The starting design is a 73-residue minibinder of three helices, set against a bacterial CENP-V/GFA domain-containing protein. Its second helix makes the broadest contact, with the first and third supporting it. Every structure and binding outcome described here comes from computational prediction, not measurement.

Target sequence: MSDSHEKVAKCLCGAVKVTVATVNPKFTVCHCDTCRTWGGGPFFAVQCGTEVTIESNESVKEYDSSPWASRGFCSECGTHLFYRLKKTGSYNMPVGLFPQLEGLVMNMQYFSNQRPEYYCFSNQTAEMTEAEIKAYFASQV

Starting binder sequence: NMYLFYLARRAFDVIMELPKEEHQDILHALLMILANAGDNDEKAMRVIALLIDVLEATREERRRERRRRGGSQ

Computed backbone of the complex, before any changes:
């Protein structure tokens, strides 16, 4: 009934506030080298769609990490805020930005062929290597 | 939804025409689009269609830039 309430994320220093209309509680994990370089570990990504409002936008800096996407962070404290598809405007945000959000489920691990041997998760989830991701899309009609 | 899968396959086909070093980032983006859709197939279809347009436009812009900068190659 009241699941239309906005969700709010803040950087560590408080300079940036991100308000999100909806979140997909089934979040994903990416083990690729780009994500691990960006965040110091795999990217636990909550999908937030396009209805995202950033207040104190002047304290947000974006890095064009690929032709397709940018990664945003607070220019004052370095808190990583999002991975955004540049043309579509879809936001994917670190799950840790939403400490009060309930019902979160780790749904899928992607690029598991790039997960280094020094960590793994004890919970059971579906996983896909890059080859399996490619095979999945290649099998679509 | 059959049409959603059809669009995802079209996006994949365009991705495979790009250099292999770009595949990871674009596949990541496609996966995030699908994950953002949740149960809303129409939203996912629109976003994937836009991704296809972006991929094709970016290839066209790269062709034009190569002609301007390295047209003497």
């Amino acid at each position: 009934m009241s699941d239309s309430h906005e969700k709010v994320a803040k950087c560590l220093c408080g300079a940036v506030k991100v308000t999100v209309a909806t979140v997909n509680p089934k979040f994903t994990v990416c083990h690729c080298d780009t994500c691990r370089t960006w965040g110091g570990g795999p990217f636990f990504a909550v999908q937030c769609g396009t209805e995202v409002t950033i207040e104190s936008n002047e304290s947000v800096k974006e890095y064009d990490s690929s032709p397709w996407a940018s990664r945003g962070f607070c220019s004052e404290c370095g808190t990583h805020l999002f991975y955004r598809l540049k043309k579509t405007g879809s936001y994917n945000m670190p799950v840790g930005l939403f400490p009060q959000l309930e019902g979160l489920v780790m749904n899928m691990q992607y690029f598991s062929n790039q997960r280094p041997e020094y960590y793994c998760f004890s919970n059971q989830t579906a996983e896909m290597t890059e080859a399996e991701i490619k095979a999945y899309f290649a099998s679509q009609v | 939804n059959m049409y959603l899968f059809y669009l995802a396959r079209r996006a994949f086909d365009v991705i495979m025409e790009l250099p292999k070093e770009e595949h990871q980032d674009i596949l990541h983006a496609l996966l995030m689009i699908l994950a953002n859709a949740g149960d809303n197939d129409e939203k996912a279809m629109r976003v994937i269609a836009l991704l296809i347009d972006v991929l094709e436009a970016t290839r066209e812009e790269r062709r034009r830039e190569r002609r301007r900068r390295g047209g003497s190659q």

Binder F12, L27, L30, L31 and L34 gather around F137 on a target helix. Binder Q24 hydrogen-bonds to target D33 and Q114, while binder H28 rests against target C30 and Y83. The binder's third helix covers the target loop residues W68, K87 and T88. Each trial is compared with the best design so far, called the reference.

## Trial 1

Q: What does R9P+I33A+R62Y, one edit in each helix, do to the starting design?

A: Predicted binding is about the same, so the reference stays. P9 still touches target Q140 but loses arginine's hydrogen bonds to the target backbone. A33 only grazes target L85, and Y62 finds no steady partner. New contacts, including a hydrogen bond from binder H28 to target Y83, may offset the losses.

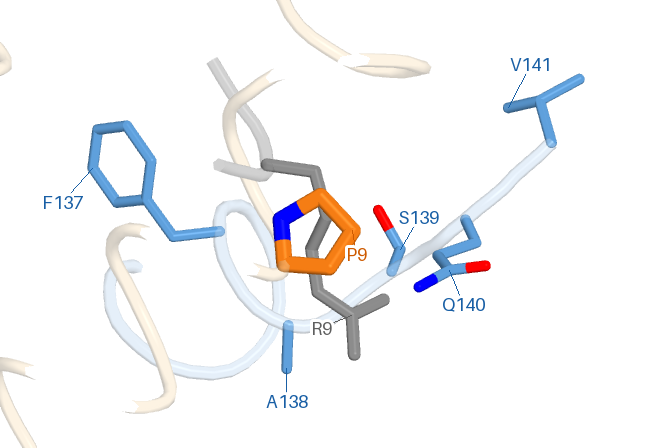
R9P near target A138 and Q140, with the old side chain in gray, the new one in orange and target residues in blue. Only one of the repeated predictions is pictured each time, with dashes for its possible hydrogen bonds; the discussion ignores those that don't recur across predictions.

## Trial 2

Q: How does A8K+M32Q fare, placing polar side chains in helices 1 and 2?

A: It is predicted to bind more tightly and becomes the reference. K8 keeps alanine's contact with target F137 and also reaches Q140. Q32 stays against target N92, and its amide adds a hydrogen bond to Q47. This trial alone cannot say which edit matters.

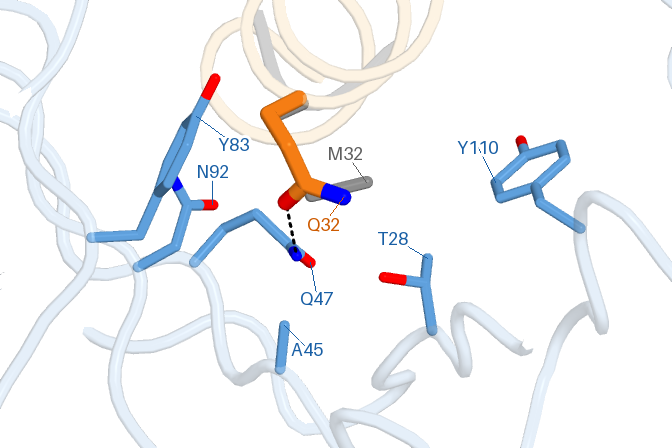
M32Q among target Q47, Y83 and N92.

## Trial 3

Q: What follows from L27D+H28M, in the middle of helix 2?

A: The variant is predicted to bind far more weakly, and it cannot be placed reliably on the target. In the reference, L27 lies against target I133, K134 and F137, and H28 against target C30 and Y83. Burying a charge in leucine's place is a plausible cost, though losing the histidine ring may also contribute.

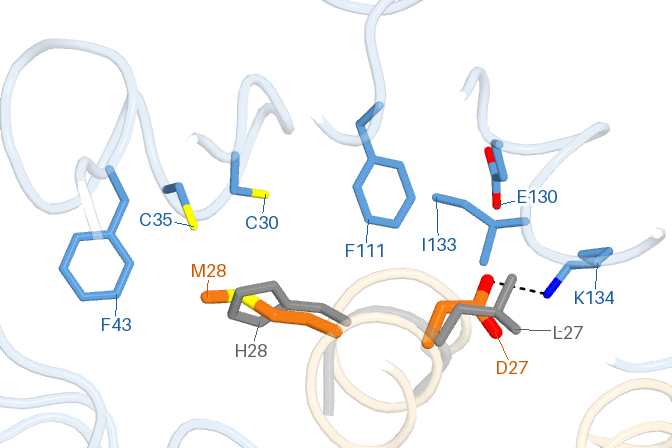
L27D+H28M with target C30, I133 and K134.

## Trial 4

Q: What happens when L30N puts an amide of similar size in place of a helix 2 leucine?

A: This design is predicted to bind more weakly. L30 leans on the ring of target F137, whereas N30 leaves it and only brushes target L85. Binder R9 also loses its hold on target A138. The site appears to need a nonpolar side chain.

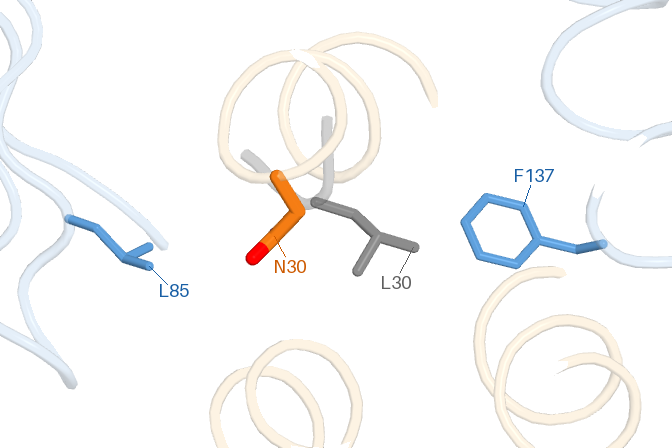
L30N with target L85 and F137.

## Trial 5

Q: And if that leucine changes as part of Q24F+L30G?

A: The pair is predicted to bind far more weakly. F24 still touches target C32 and F111 but cannot make glutamine's hydrogen bonds to D33 and Q114. G30 has no side chain to offer target F137 and may loosen the helix. Both edits could share the cost.

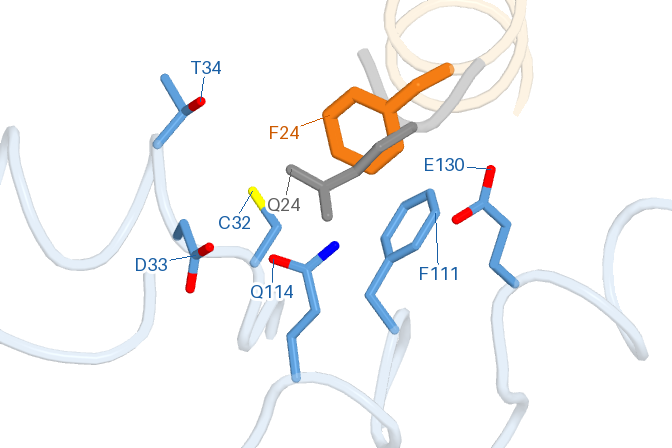
Q24F beside target C32, D33, F111 and Q114.

## Trial 6

Q: What does I33R, a long charged side chain on helix 2, do by itself?

A: With arginine here, the design is predicted to bind far more weakly. Isoleucine's contact with target L85 gives way to a hydrogen bond with target S90. Since alanine is tolerated among the edits of trial 1, arginine's bulk or charge is a likelier cause than the lost contact alone.

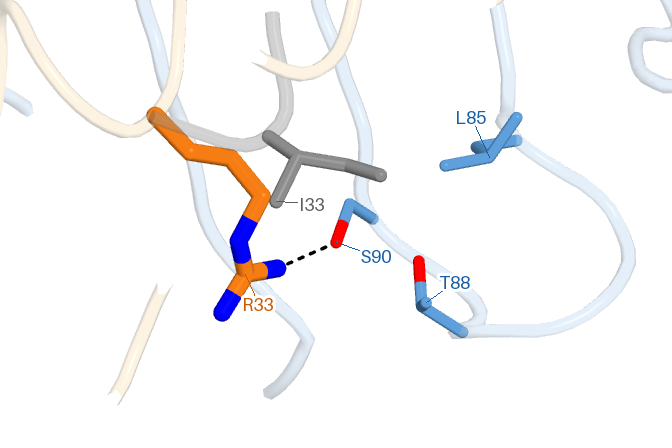
I33R near target L85, T88 and S90.

## Trial 7

Q: What if Q32M restores the original methionine while K8 stays?

A: Predicted binding hardly changes, and the reference keeps Q32. Methionine trades the hydrogen bond to target Q47 for broader contact with target Y83, L85, S90, Y91 and N92. The two residues seem interchangeable, which points to A8K as the source of the gain in trial 2.

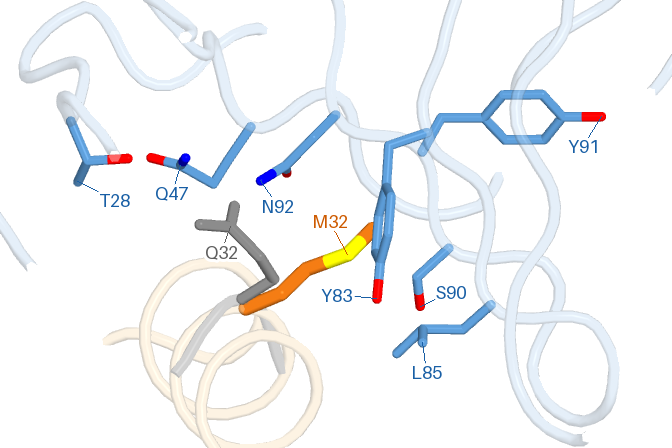
Q32M among target Q47, Y83, L85 and N92.

## Trial 8

Q: How does helix 2 respond to H23Q+Q24K+L30E?

A: The design is predicted to bind far more weakly, with no dependable bound arrangement to inspect. The edits replace the binder's partners for target K134, D33, Q114 and F137. A carboxylate beside F137 is a reasonable suspect given L30N, but the three effects cannot be separated.

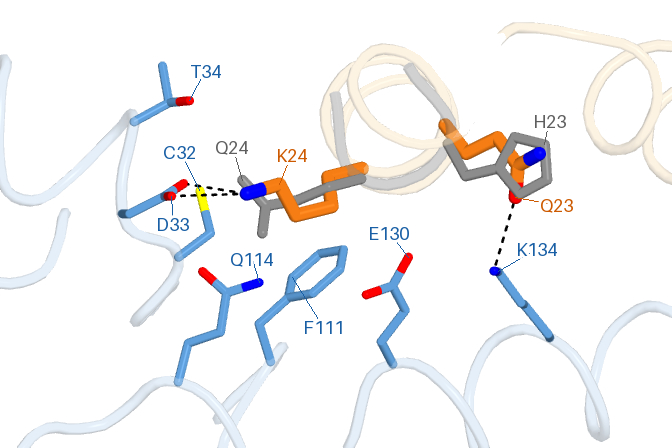
H23Q+Q24K with target D33, Q114 and K134.

## Trial 9

Q: What comes of moving charges around helices 1 and 2 with R9K+D25L+L34D?

A: This combination is predicted to bind far more weakly. K9 touches target V141 but lacks arginine's bond to the A138 backbone. L25 meets target T34 without aspartate's hydrogen bond, and D34 exchanges leucine's contact with target F137 for a bond to Y136. That new bond apparently does not repay the losses.

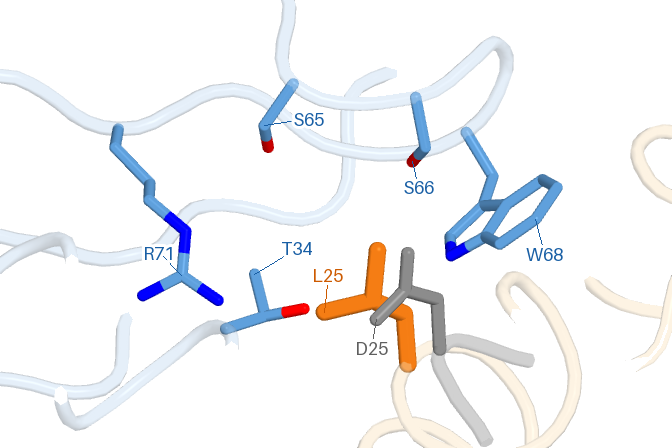
D25L near target T34 and W68.

## Trial 10

Q: What about H23S+A29K, shortening one helix 2 side chain and lengthening another?

A: The result is predicted to bind far more weakly. S23 loses histidine's hydrogen bond to target K134. Where A29 only skims the target, K29 presses against Y83 and L85 and bonds to S90 and N92. Fitting a lysine there may disturb the helix, as binder Q24 and L27 both lose contacts.

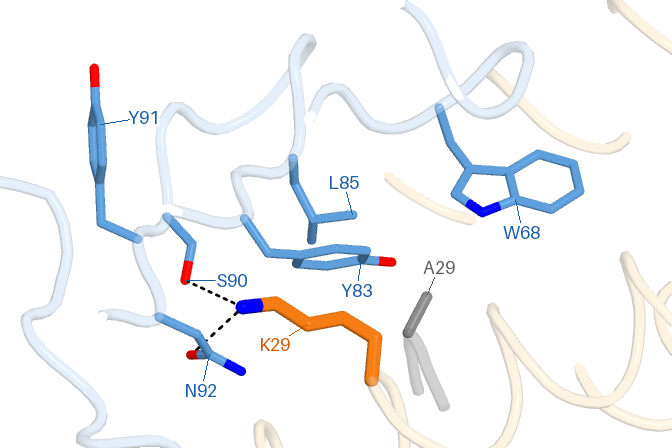
A29K among target Y83, L85, S90 and N92.

## Trial 11

Q: Where does F5I+R9Y, in helix 1, leave the design?

A: It is predicted to bind more weakly. Binder position 5 shifts its contact from target V141 to Q140. Y9 still touches target A138 but makes no hydrogen bond to its backbone. Trial 1 loses that bond with no net cost, so the contacts do not fully explain this result.

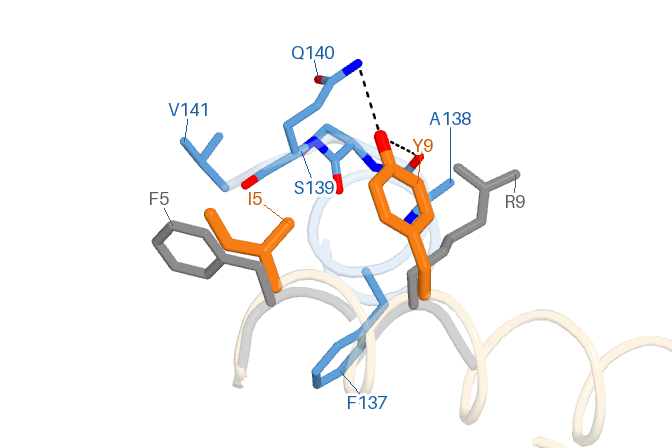
F5I+R9Y beside target A138, Q140 and V141.

## Trial 12

Q: What is the effect of V47D, a negative charge on helix 3?

A: The design is predicted to bind far more tightly, and D47 joins K8 and Q32 in the reference. Aspartate rests against target T88 just as valine does, so its contacts do not explain the gain. Attraction to nearby target K87 is possible, though no salt bridge appears. Elsewhere, binder D25 gains a backbone hydrogen bond with target W68.

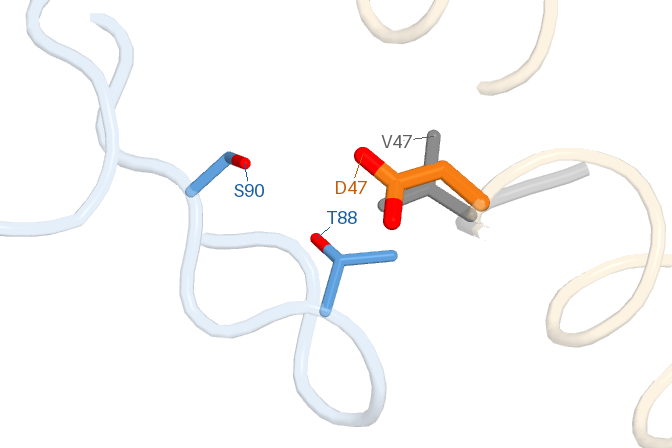
V47D next to target T88 and S90.

## Trial 13

Q: How does R9A+I33V+L50F, spread over all three helices, compare?

A: Together these edits give a design predicted to bind more weakly. A9 gives up target A138 and Q140, and V33 scarcely reaches target L85. The larger F50 meets the same target residues as leucine, K87 and T88. Since trial 1 tolerates smaller residues at 9 and 33, F50 may contribute, but it is not tested alone.

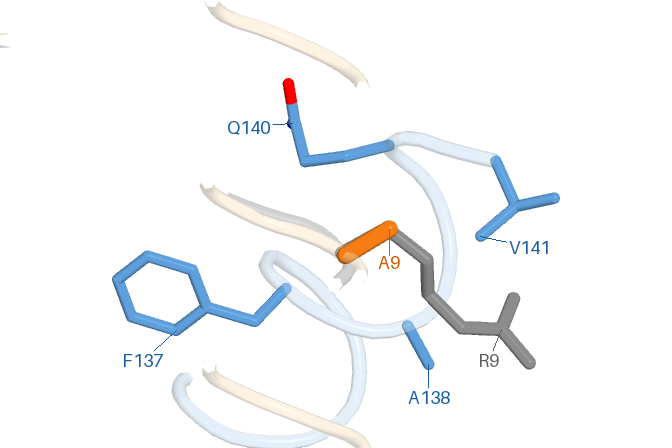
R9A near target F137, A138 and Q140.

## Trial 14

Q: What does F5R do near the start of helix 1?

A: Predicted binding stays level, and the edit is not kept. Phenylalanine's contact with target Q140 is replaced by a hydrogen bond to the backbone of V141. This end of the target chain seems to accept either kind of partner.

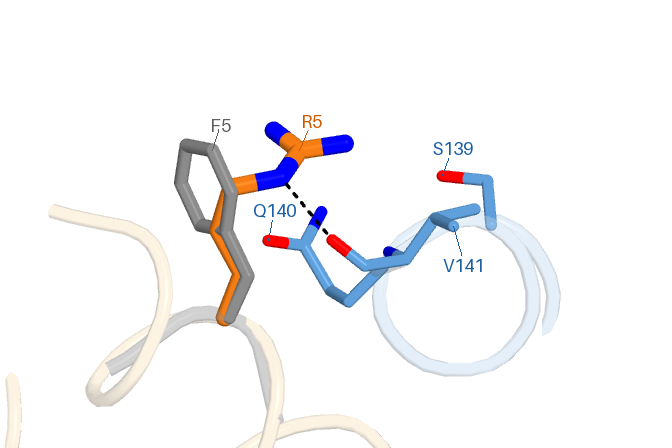
F5R beside target Q140 and V141.

## Trial 15

Q: What happens when N36A removes an amide from the far end of helix 2?

A: The variant is predicted to bind about as tightly as the reference, which keeps N36. Alanine holds the contact with target Q47 but loses the hydrogen bonds to target N92 and the G49 backbone. Those bonds may be worth little more than the bonds to water they replace.

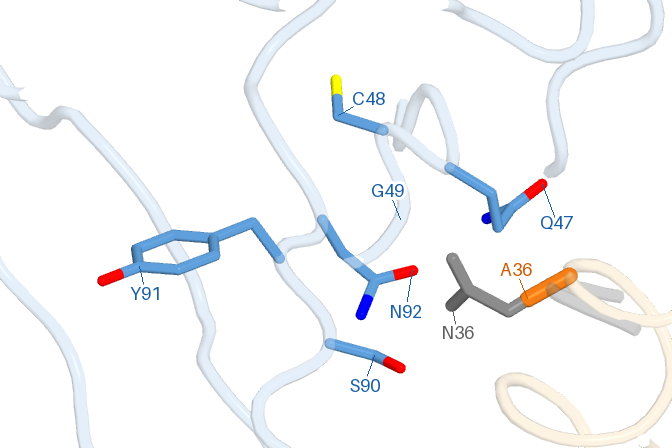
N36A with target Q47, G49 and N92.

## Trial 16

Q: What results from K8H+M16D+L55M, in the two supporting helices?

A: The trio is predicted to bind more weakly. H8 stays against target F137 and Q140 but lacks the hydrogen bond K8 makes to Y136. D16 loses methionine's contact with target K134 and forms no salt bridge, despite their opposite charges. M55 touches target W68 as leucine does, so the helix 1 edits are the likelier causes.

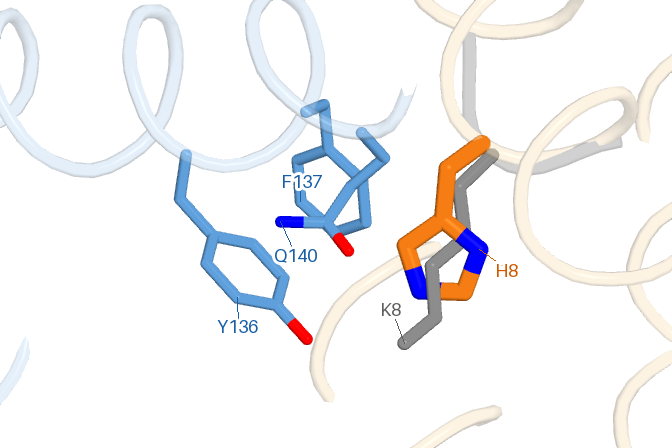
K8H near target Y136, F137 and Q140.

## Trial 17

Q: How does Q24R+D25E+L31E fare, adding charges along helix 2?

A: It is predicted to bind more weakly. R24 forms a salt bridge with target D33 but drops the bond to Q114, while E25 keeps aspartate's hydrogen bonds. E31 bonds to target Y110 and loses leucine's contact with F137. Stripping water from a charge in this nonpolar patch may cost more than the new bonds return.

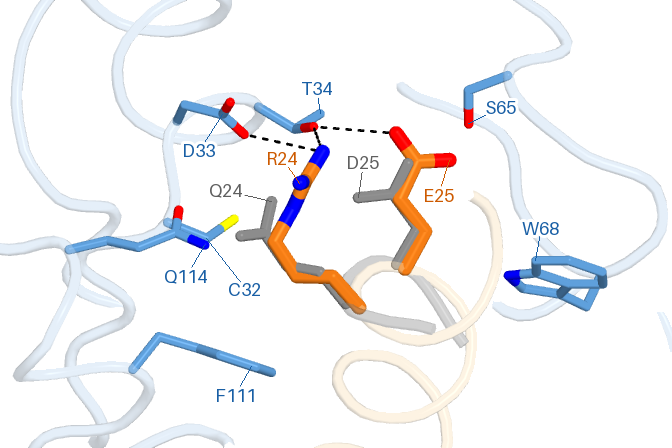
Q24R+D25E with target D33, T34, W68 and Q114.

## Trial 18

Q: What does Q32M do now that the binder carries D47?

A: Once again predicted binding is essentially unchanged, and the reference stands. Glutamine's hydrogen bonds to target T28 and Q47 give way to methionine's contacts around target Y83, L85 and Y91, apparently an even exchange.

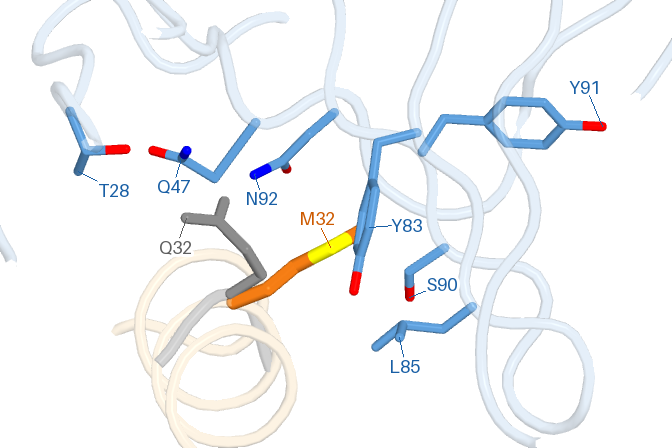
Q32M among target T28, Q47, Y83 and Y91.

## Trial 19

Q: What happens with F5R+I26G+Q32M, which joins two familiar edits to a glycine in helix 2?

A: The combination is predicted to bind more tightly, and all three edits are kept. R5 lies against target Q140 and V141, and M32 trades its predecessor's hydrogen bonds for contact with target Y83 and Y110. G26 nearly loses touch with target W68, which binder L18 now contacts. F5R and Q32M are each neutral alone, suggesting that I26G or the combination lets the binder settle differently.

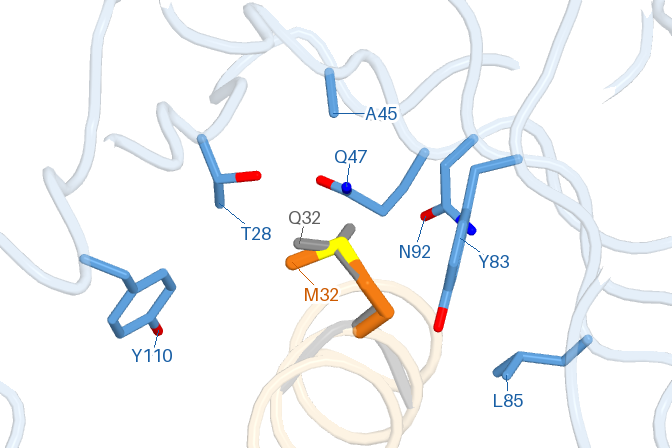
Q32M with target Y83, N92 and Y110.

## What the target wants

The best design of the series comes from trial 19 and is predicted to bind far more tightly than the start. It carries F5R+A8K+I26G+V47D, with position 32 back at methionine.

Final binder sequence: NMYLRYLKRRAFDVIMELPKEEHQDGLHALLMILANAGDNDEKAMRDIALLIDVLEATREERRRERRRRGGSQ

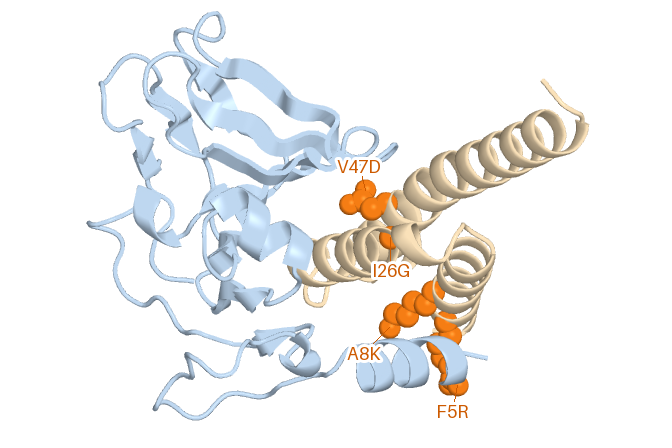
The whole final complex, with the target in pale blue, the binder in pale orange and side chains that differ from the start as orange spheres.

The predictions favor a nonpolar binder face against the target helix bearing I133, K134 and F137, supplied by F12, M16, L27, L30, L31 and L34. The evidence is cleanest for L30, but every variant that puts an acidic residue in this group is predicted to bind more weakly. Beside that face, they favor keeping binder Q24, D25 and H28 as hydrogen-bonding partners for target D33, Q114, T34 and Y83, although these positions change only in combinations.

Aspartate at binder position 47, against target T88, gives the clearest predicted gain, and lysine at position 8 appears to help near target Y136 and Q140. In the best design, target W68 is covered by nonpolar binder residues including L18, L51, V54 and L55. There is latitude at binder position 5 (phenylalanine or arginine), 32 (methionine or glutamine) and 36 (asparagine or alanine).

The predictions disfavor arginine at binder position 33 and, less certainly, lysine at 29, both near target L85. Across the series, they favor preserving the nonpolar fit over adding hydrogen bonds at its expense.